# Designing a minibinder against a histidine phosphatase family protein

Target sequence: MKTLLILRHAKSSWKFLDRSDHDRPLNRRGKRDAPKMGRLLKEKELVPDLVISSTAIRAKDTASAVAKHSGYKGKNTKFESLYAAEPAAYITVLRDLADTYQQVLIVGHNPGVEELIETLTGEIHIIPTCTLAHIEFDIEKWSAILGQRTVRGRLIEILRPDDSE

Starting binder sequence: HIFSREEIRKGSRKYDKEFLDLFKEDAKKHPEVFANIDEDDSEAKKFLKKEIKKYTKKVEKNIPDPENYEAFKKLFFYTQLSATL

All structures, and all judgements of whether binding rises, falls or holds, are computed rather than measured.

## Binder loops around target Trp14 and Leu17

Problem: Suppose Phe19Trp + Asp38Phe is introduced into the binder. What happens to its predicted binding?

Solution: It weakens greatly, and the starting design stays. Originally, Phe19 in binder helix 1 rests against target Trp14 and Asp21, while binder loop residue Asp38 hydrogen-bonds to target Ser13 and the Trp14 backbone. The variant cannot be placed reliably. Added bulk or lost hydrogen bonds could be responsible.

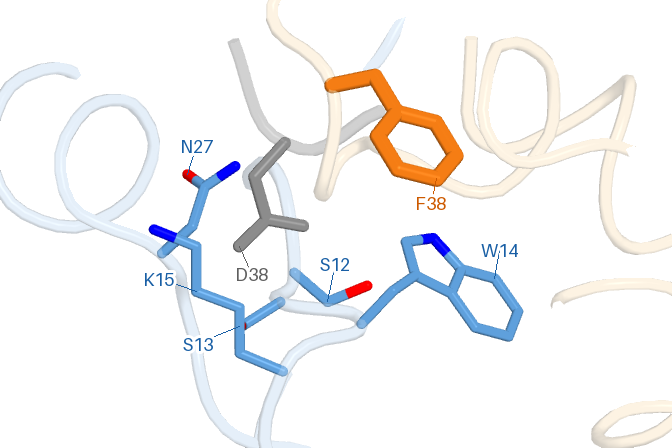
Asp38Phe, laid onto the earlier pose near target Ser13, Trp14 and Lys15, with the old side chain gray, the new orange and target residues blue. Here and below, any dashes link polar atoms that lie close in one sampled model; the text goes by what most predictions agree on, which may be fewer bonds.

Problem: Is Thr84Ser harmful or helpful?

Solution: Helpful, by prediction, so it is kept. In the binder's terminal loop, threonine only grazes target Arg8, Trp14 and Arg24, whereas serine settles against Trp14. Shedding a methyl group may allow a closer approach.

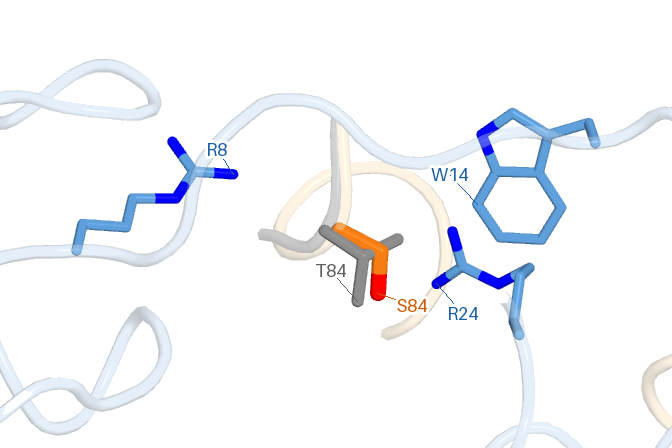
Thr84Ser beside target Arg8, Trp14 and Arg24.

Problem: Classify the Leu20Lys + Asp65Ser variant as affinity-enhancing, affinity-reducing or neutral.

Solution: It is predicted to enhance affinity over the best design so far, and both loop replacements are kept. Binder Leu20 touches target Ser20; lysine instead contacts target Leu17 and hydrogen-bonds to the Leu17 and Arg19 backbone, which may suit a polar neighbour. Binder position 65 makes no lasting contact either way, though its contribution cannot be separated.

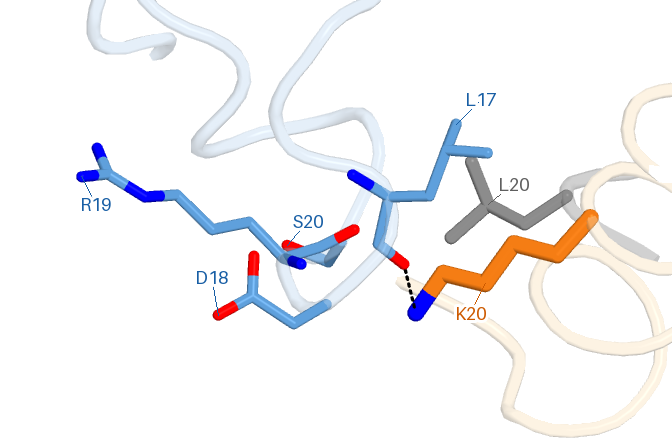
Leu20Lys beside target Leu17, Asp18, Arg19 and Ser20.

## Helix 1 along target Asp21 and Tyr83

Problem: Characterise the effect of Ser12Val + Tyr69Glu on binding.

Solution: Favourable: modelled binding improves, and both replacements carry forward. Binder Ser12 has no steady partner, but valine lies against target Tyr83 and Ala84, plausibly burying nonpolar surface. Position 69, in binder helix 5, stays off the interface. The pose also shifts, so the gain may not be valine's alone.

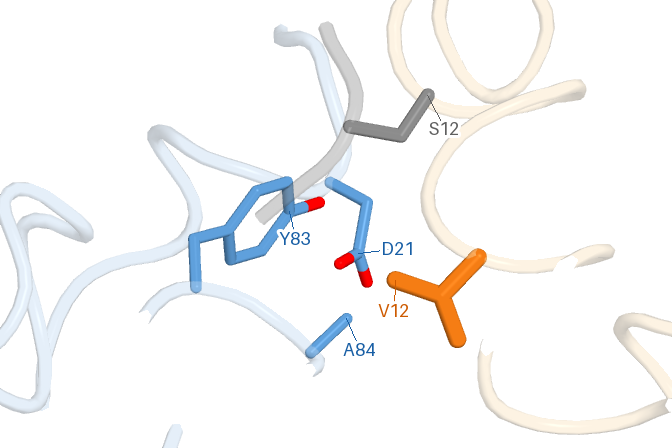
Ser12Val near target Tyr83 and Ala84, with the old binder laid onto the new pose.

Problem: Suppose the binder receives Lys17Asn. How does binding respond?

Solution: It is expected to weaken, so lysine stays. Both side chains merely brush target Ser20, which explains little. Elsewhere, binder Asp16 loses its packing against target His22 and Tyr83, suggesting an indirect effect.

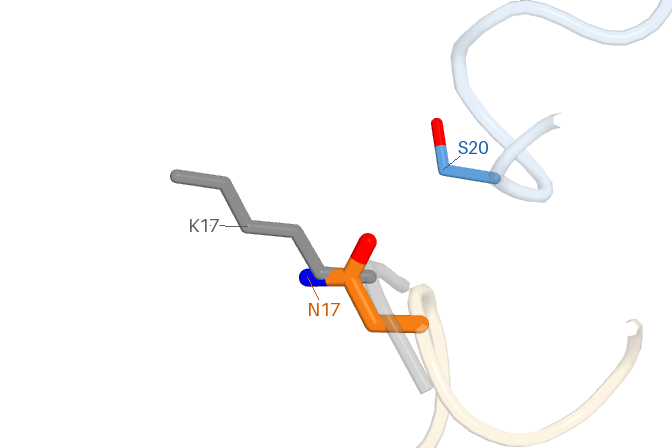
Lys17Asn beside target Ser20.

Problem: Is Arg9Gln + Leu81Ile harmful or helpful?

Solution: Harmful, in the model, and neither is kept. Binder Arg9 lies across target Ala84, Ala85, Glu86 and Pro111 and forms a salt bridge with Glu115. In a shifted pose, the shorter, uncharged glutamine only hydrogen-bonds to the target Tyr83 backbone. Position 81, in binder helix 5, still touches target Trp14, making position 9 the likelier cause.

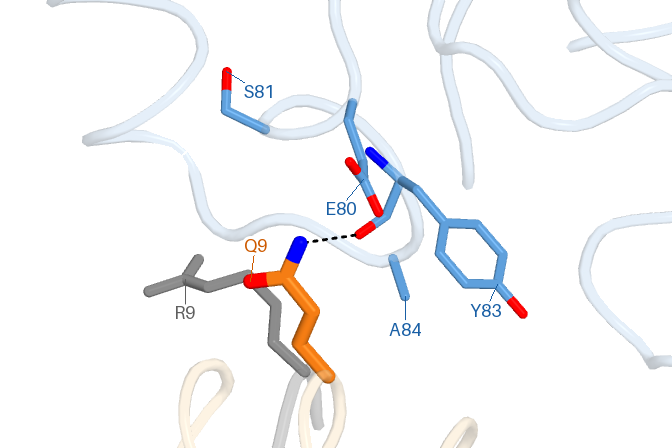
Arg9Gln near target Tyr83 and Ala84, with the old binder laid onto the new pose.

Problem: Classify Asp16Pro + Leu85Phe by its effect on affinity.

Solution: Strongly affinity-reducing, by prediction, so it is dropped. Binder Asp16 hydrogen-bonds to target Tyr83 and the Asp21 and His22 backbone, while the binder's terminal Leu85 skims target Lys11. No dependable pose emerges for the variant. Proline lacks aspartate's carboxylate and may distort helix 1, although phenylalanine could contribute.

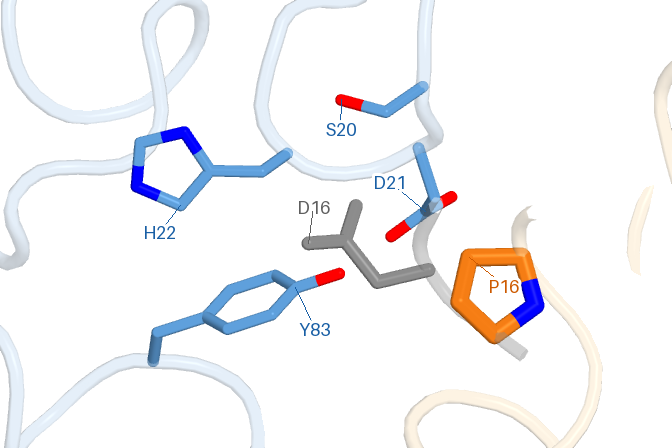
Asp16Pro beside target Asp21, His22 and Tyr83.

## The target loop from Lys11 to Arg19

Problem: Characterise the effect of Ile37Glu on binding.

Solution: Unfavourable: predicted binding suffers, and isoleucine stays. This binder loop position leaves target Trp14 for a salt bridge with target Lys15 and a hydrogen bond to the Arg28 backbone. These polar contacts apparently fail to repay the lost nonpolar cover on the tryptophan.

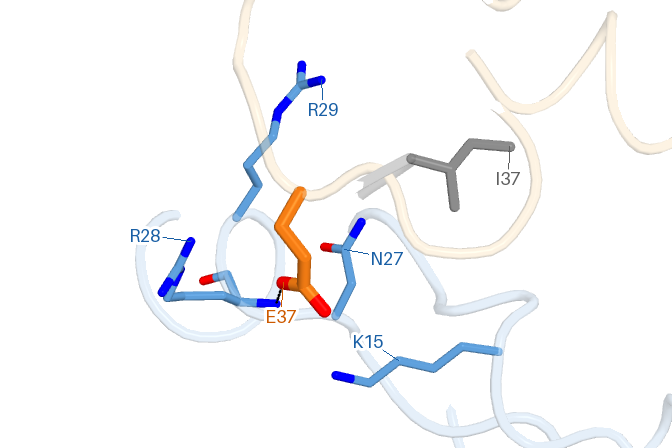
Ile37Glu near target Lys15, Asn27 and Arg28, with the old binder laid onto the new pose.

Problem: Suppose Lys20Gly + Leu81Met is introduced. What happens to binding?

Solution: Little change is predicted, and the pair is not adopted. Binder Lys20 now contacts target Asp18 and Arg19, with a backbone hydrogen bond to the latter; glycine hardly reaches that loop. Methionine, like leucine, meets target Trp14. Unless the effects cancel, neither position seems to need its exact side chain.

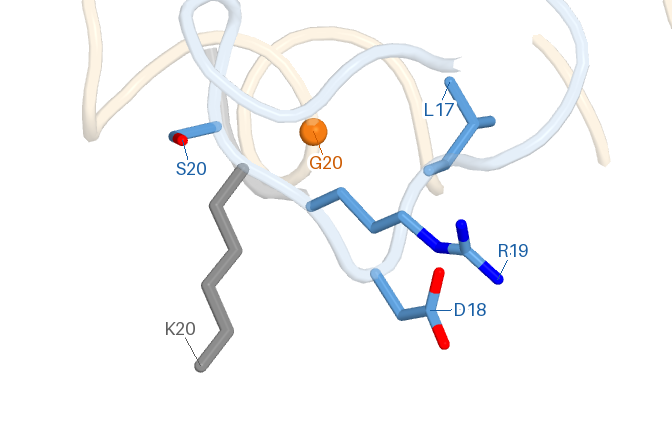
Lys20Gly beside target Leu17, Asp18 and Arg19.

Problem: Is Ser84Thr harmful or helpful?

Solution: Very harmful, by prediction, so serine stays. In the best design so far, binder Ser84 hydrogen-bonds to target Trp14 and, through its backbone, to target Lys11. Threonine still touches Trp14 but loses both bonds, perhaps because its branching restricts the loop.

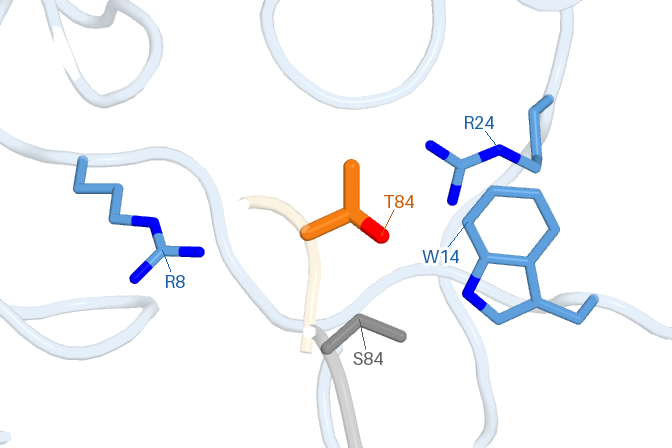
Ser84Thr beside target Arg8, Trp14 and Arg24.

## The target patch around Glu80, Ala84 and Glu115

Problem: Classify Arg9Tyr + Val12Ile as affinity-enhancing, affinity-reducing or neutral.

Solution: Computed affinity falls sharply, and neither is kept. Tyrosine retains much of arginine's packing and hydrogen-bonds to the target Gly112 backbone, but the salt bridge from this position to target Glu115 becomes a hydrogen bond. Isoleucine keeps valine's partners, target Tyr83 and Ala84. Lost charge, added bulk or both may be to blame.

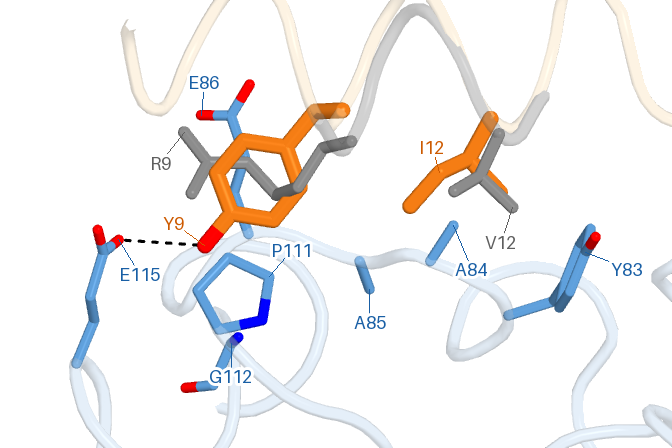
Arg9Tyr + Val12Ile beside target Tyr83, Ala84, Gly112 and Glu115.

Problem: Characterise the effect of Arg13His on binding.

Solution: Very unfavourable: modelled binding suffers badly, so arginine stays. From helix 1, binder Arg13 forms a salt bridge with target Glu80 and hydrogen-bonds to the Glu80 and Tyr83 backbone. Histidine, probably too short and too weakly charged, holds no steady contact, and the pose moves.

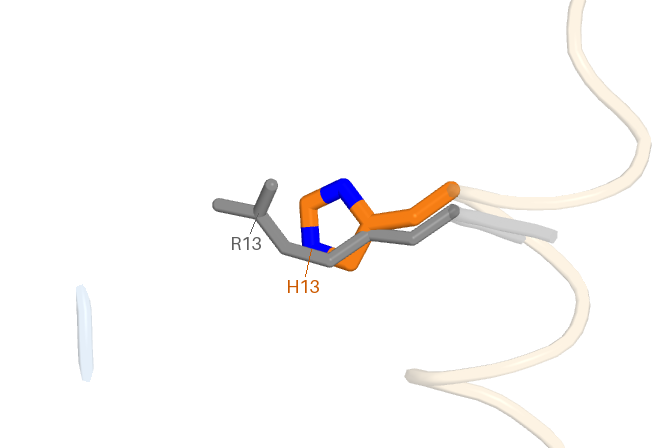
Arg13His, with the old binder laid onto the new pose and no target residue close enough to draw.

Problem: Suppose the binder takes Val12Leu + Phe77Tyr. What becomes of its binding?

Solution: It is expected to weaken greatly, and the pair is dropped. The pose shifts, leaving leucine just brushing valine's partners, target Tyr83 and Ala84. In binder helix 5, tyrosine loses phenylalanine's contact with target Asp21. Either larger side chain might fit poorly.

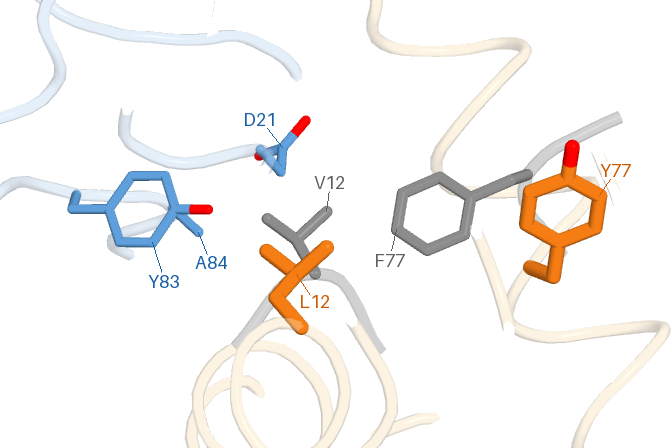
Val12Leu + Phe77Tyr beside target Asp21, Tyr83 and Ala84.

## The binder's tail, middle segment and helix 1

Problem: Is Leu85Asp harmful or helpful?

Solution: Helpful, the prediction suggests, and it carries forward. Leucine grazes target Lys11; aspartate lightly touches target Arg8, Lys11, Arg29 and Thr129. Its negative charge may suit these mostly basic surroundings even without a salt bridge. Binder Phe77 and Gln80 also gain contact with target Trp14, and binder Phe34 with target Leu17, though binder Ser84 loses contacts.

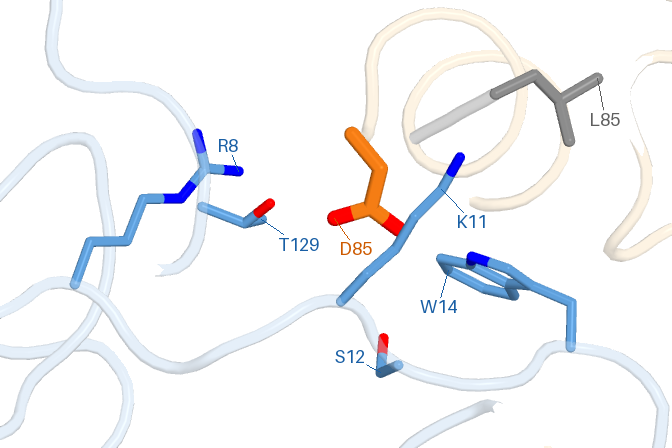
Leu85Asp near target Arg8, Lys11 and Thr129, with the old binder laid onto the new pose.

Problem: Classify the Ile37Asp variant by its effect on affinity.

Solution: Strongly affinity-reducing in the model, so isoleucine stays. It rests against target Trp14 and Lys15, whereas aspartate hydrogen-bonds to target Ser13 and touches Asn27. As with glutamate, leaving the tryptophan seems costly.

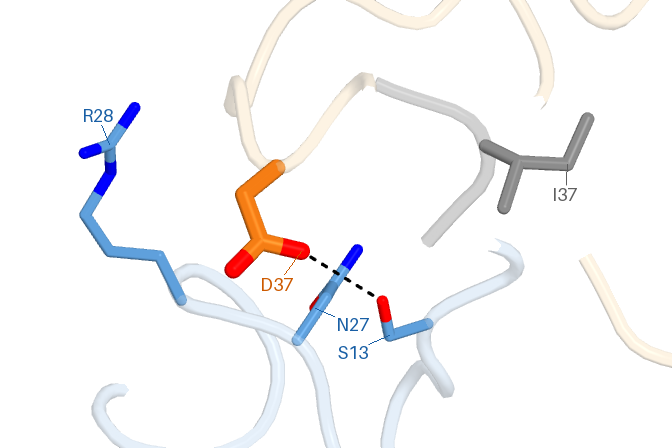
Ile37Asp near target Ser13, Asn27 and Arg28, with the old binder laid onto the new pose.

Problem: Characterise the effect of Arg9Tyr + Ile37Asp on binding.

Solution: Very unfavourable: predicted binding drops steeply, and neither is kept. In a shifted pose, tyrosine lacks arginine's salt bridge to target Glu115, and aspartate again leaves target Trp14. Ile37Asp alone already does great damage, so tyrosine's share is unclear.

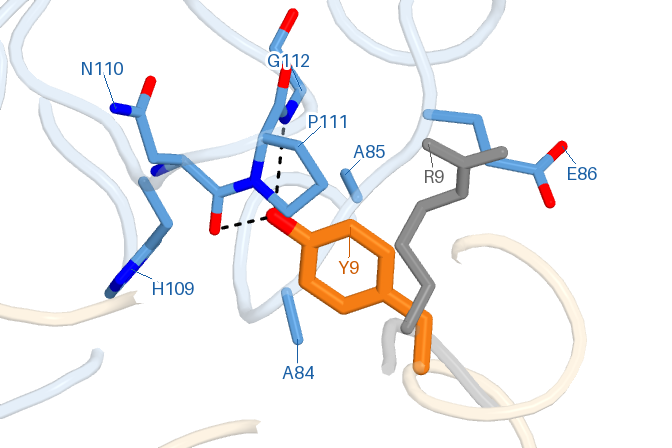
Arg9Tyr beside target Ala84, Pro111 and Gly112.

Problem: Suppose Asp16Glu + Asp85Leu is introduced. What happens to predicted binding?

Solution: It weakens greatly, so both aspartates stay. The pose shifts, and glutamate loses all of binder Asp16's bonds to target Asp21, His22 and Tyr83, suggesting that length matters there. Leucine touches target Trp14 and bonds through its backbone to target Arg8, but undoes an earlier gain. Both may contribute.

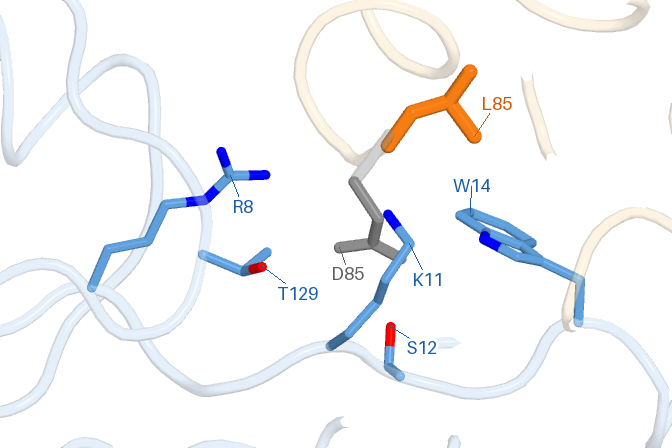
Asp85Leu beside target Arg8, Lys11 and Trp14.

Problem: Is Phe34His harmful or helpful?

Solution: Very harmful, by prediction, and it is dropped. Phe34, in binder helix 3, leans on target Leu17; with histidine, the binder finds no reliable placement. A more polar ring may spoil this hydrophobic contact or unsettle the binder's fold.

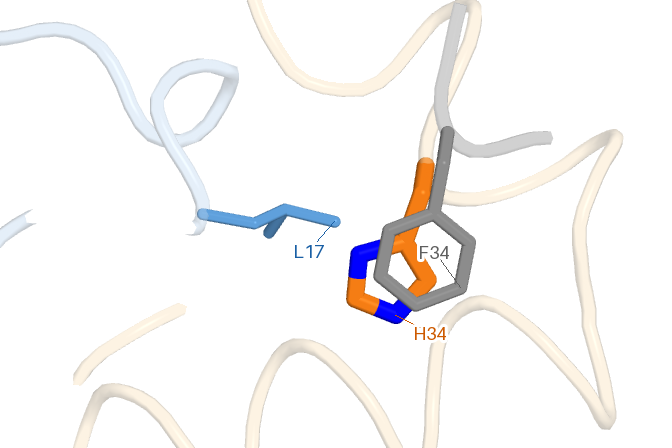
Phe34His beside target Leu17.

## The whole interface

The best design overall carries Ser12Val + Leu20Lys + Asp65Ser + Tyr69Glu + Thr84Ser + Leu85Asp. Its interface is confidently modelled, and it is predicted to bind far better than the starting design.

Final binder sequence: HIFSREEIRKGVRKYDKEFKDLFKEDAKKHPEVFANIDEDDSEAKKFLKKEIKKYTKKVEKNIPSPENEEAFKKLFFYTQLSASD

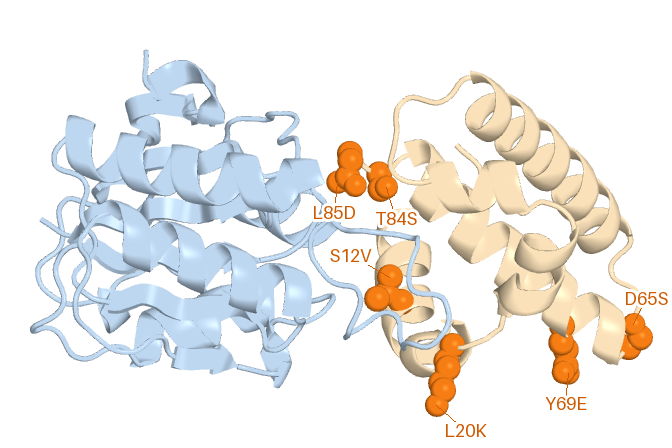
The final complex, with the target pale blue, the binder pale orange and side chains that differ from the start as orange spheres.

On binder helix 1, the predictions favour long, positive arginines at 9 and 13, reaching target Glu115 and Glu80 respectively. They also favour a compact nonpolar valine at 12, against target Tyr83 and Ala84, and a short, hydrogen-bonding aspartate at 16.

Around target Trp14 and Leu17, they favour hydrophobic cover from binder Phe19, Phe34, Ile37, Phe77 and Leu81, edged by hydrogen bonds from binder Asp38. The binder's tail fares best with a small serine at 84 and a negative charge at 85, while position 20 appears more tolerant.

Single replacements in the binder argue against acids at 37, histidine at 13 or 34, asparagine at 17 and threonine at 84. With less certainty, paired replacements argue against giving up Arg9 or Asp16, or enlarging Val12.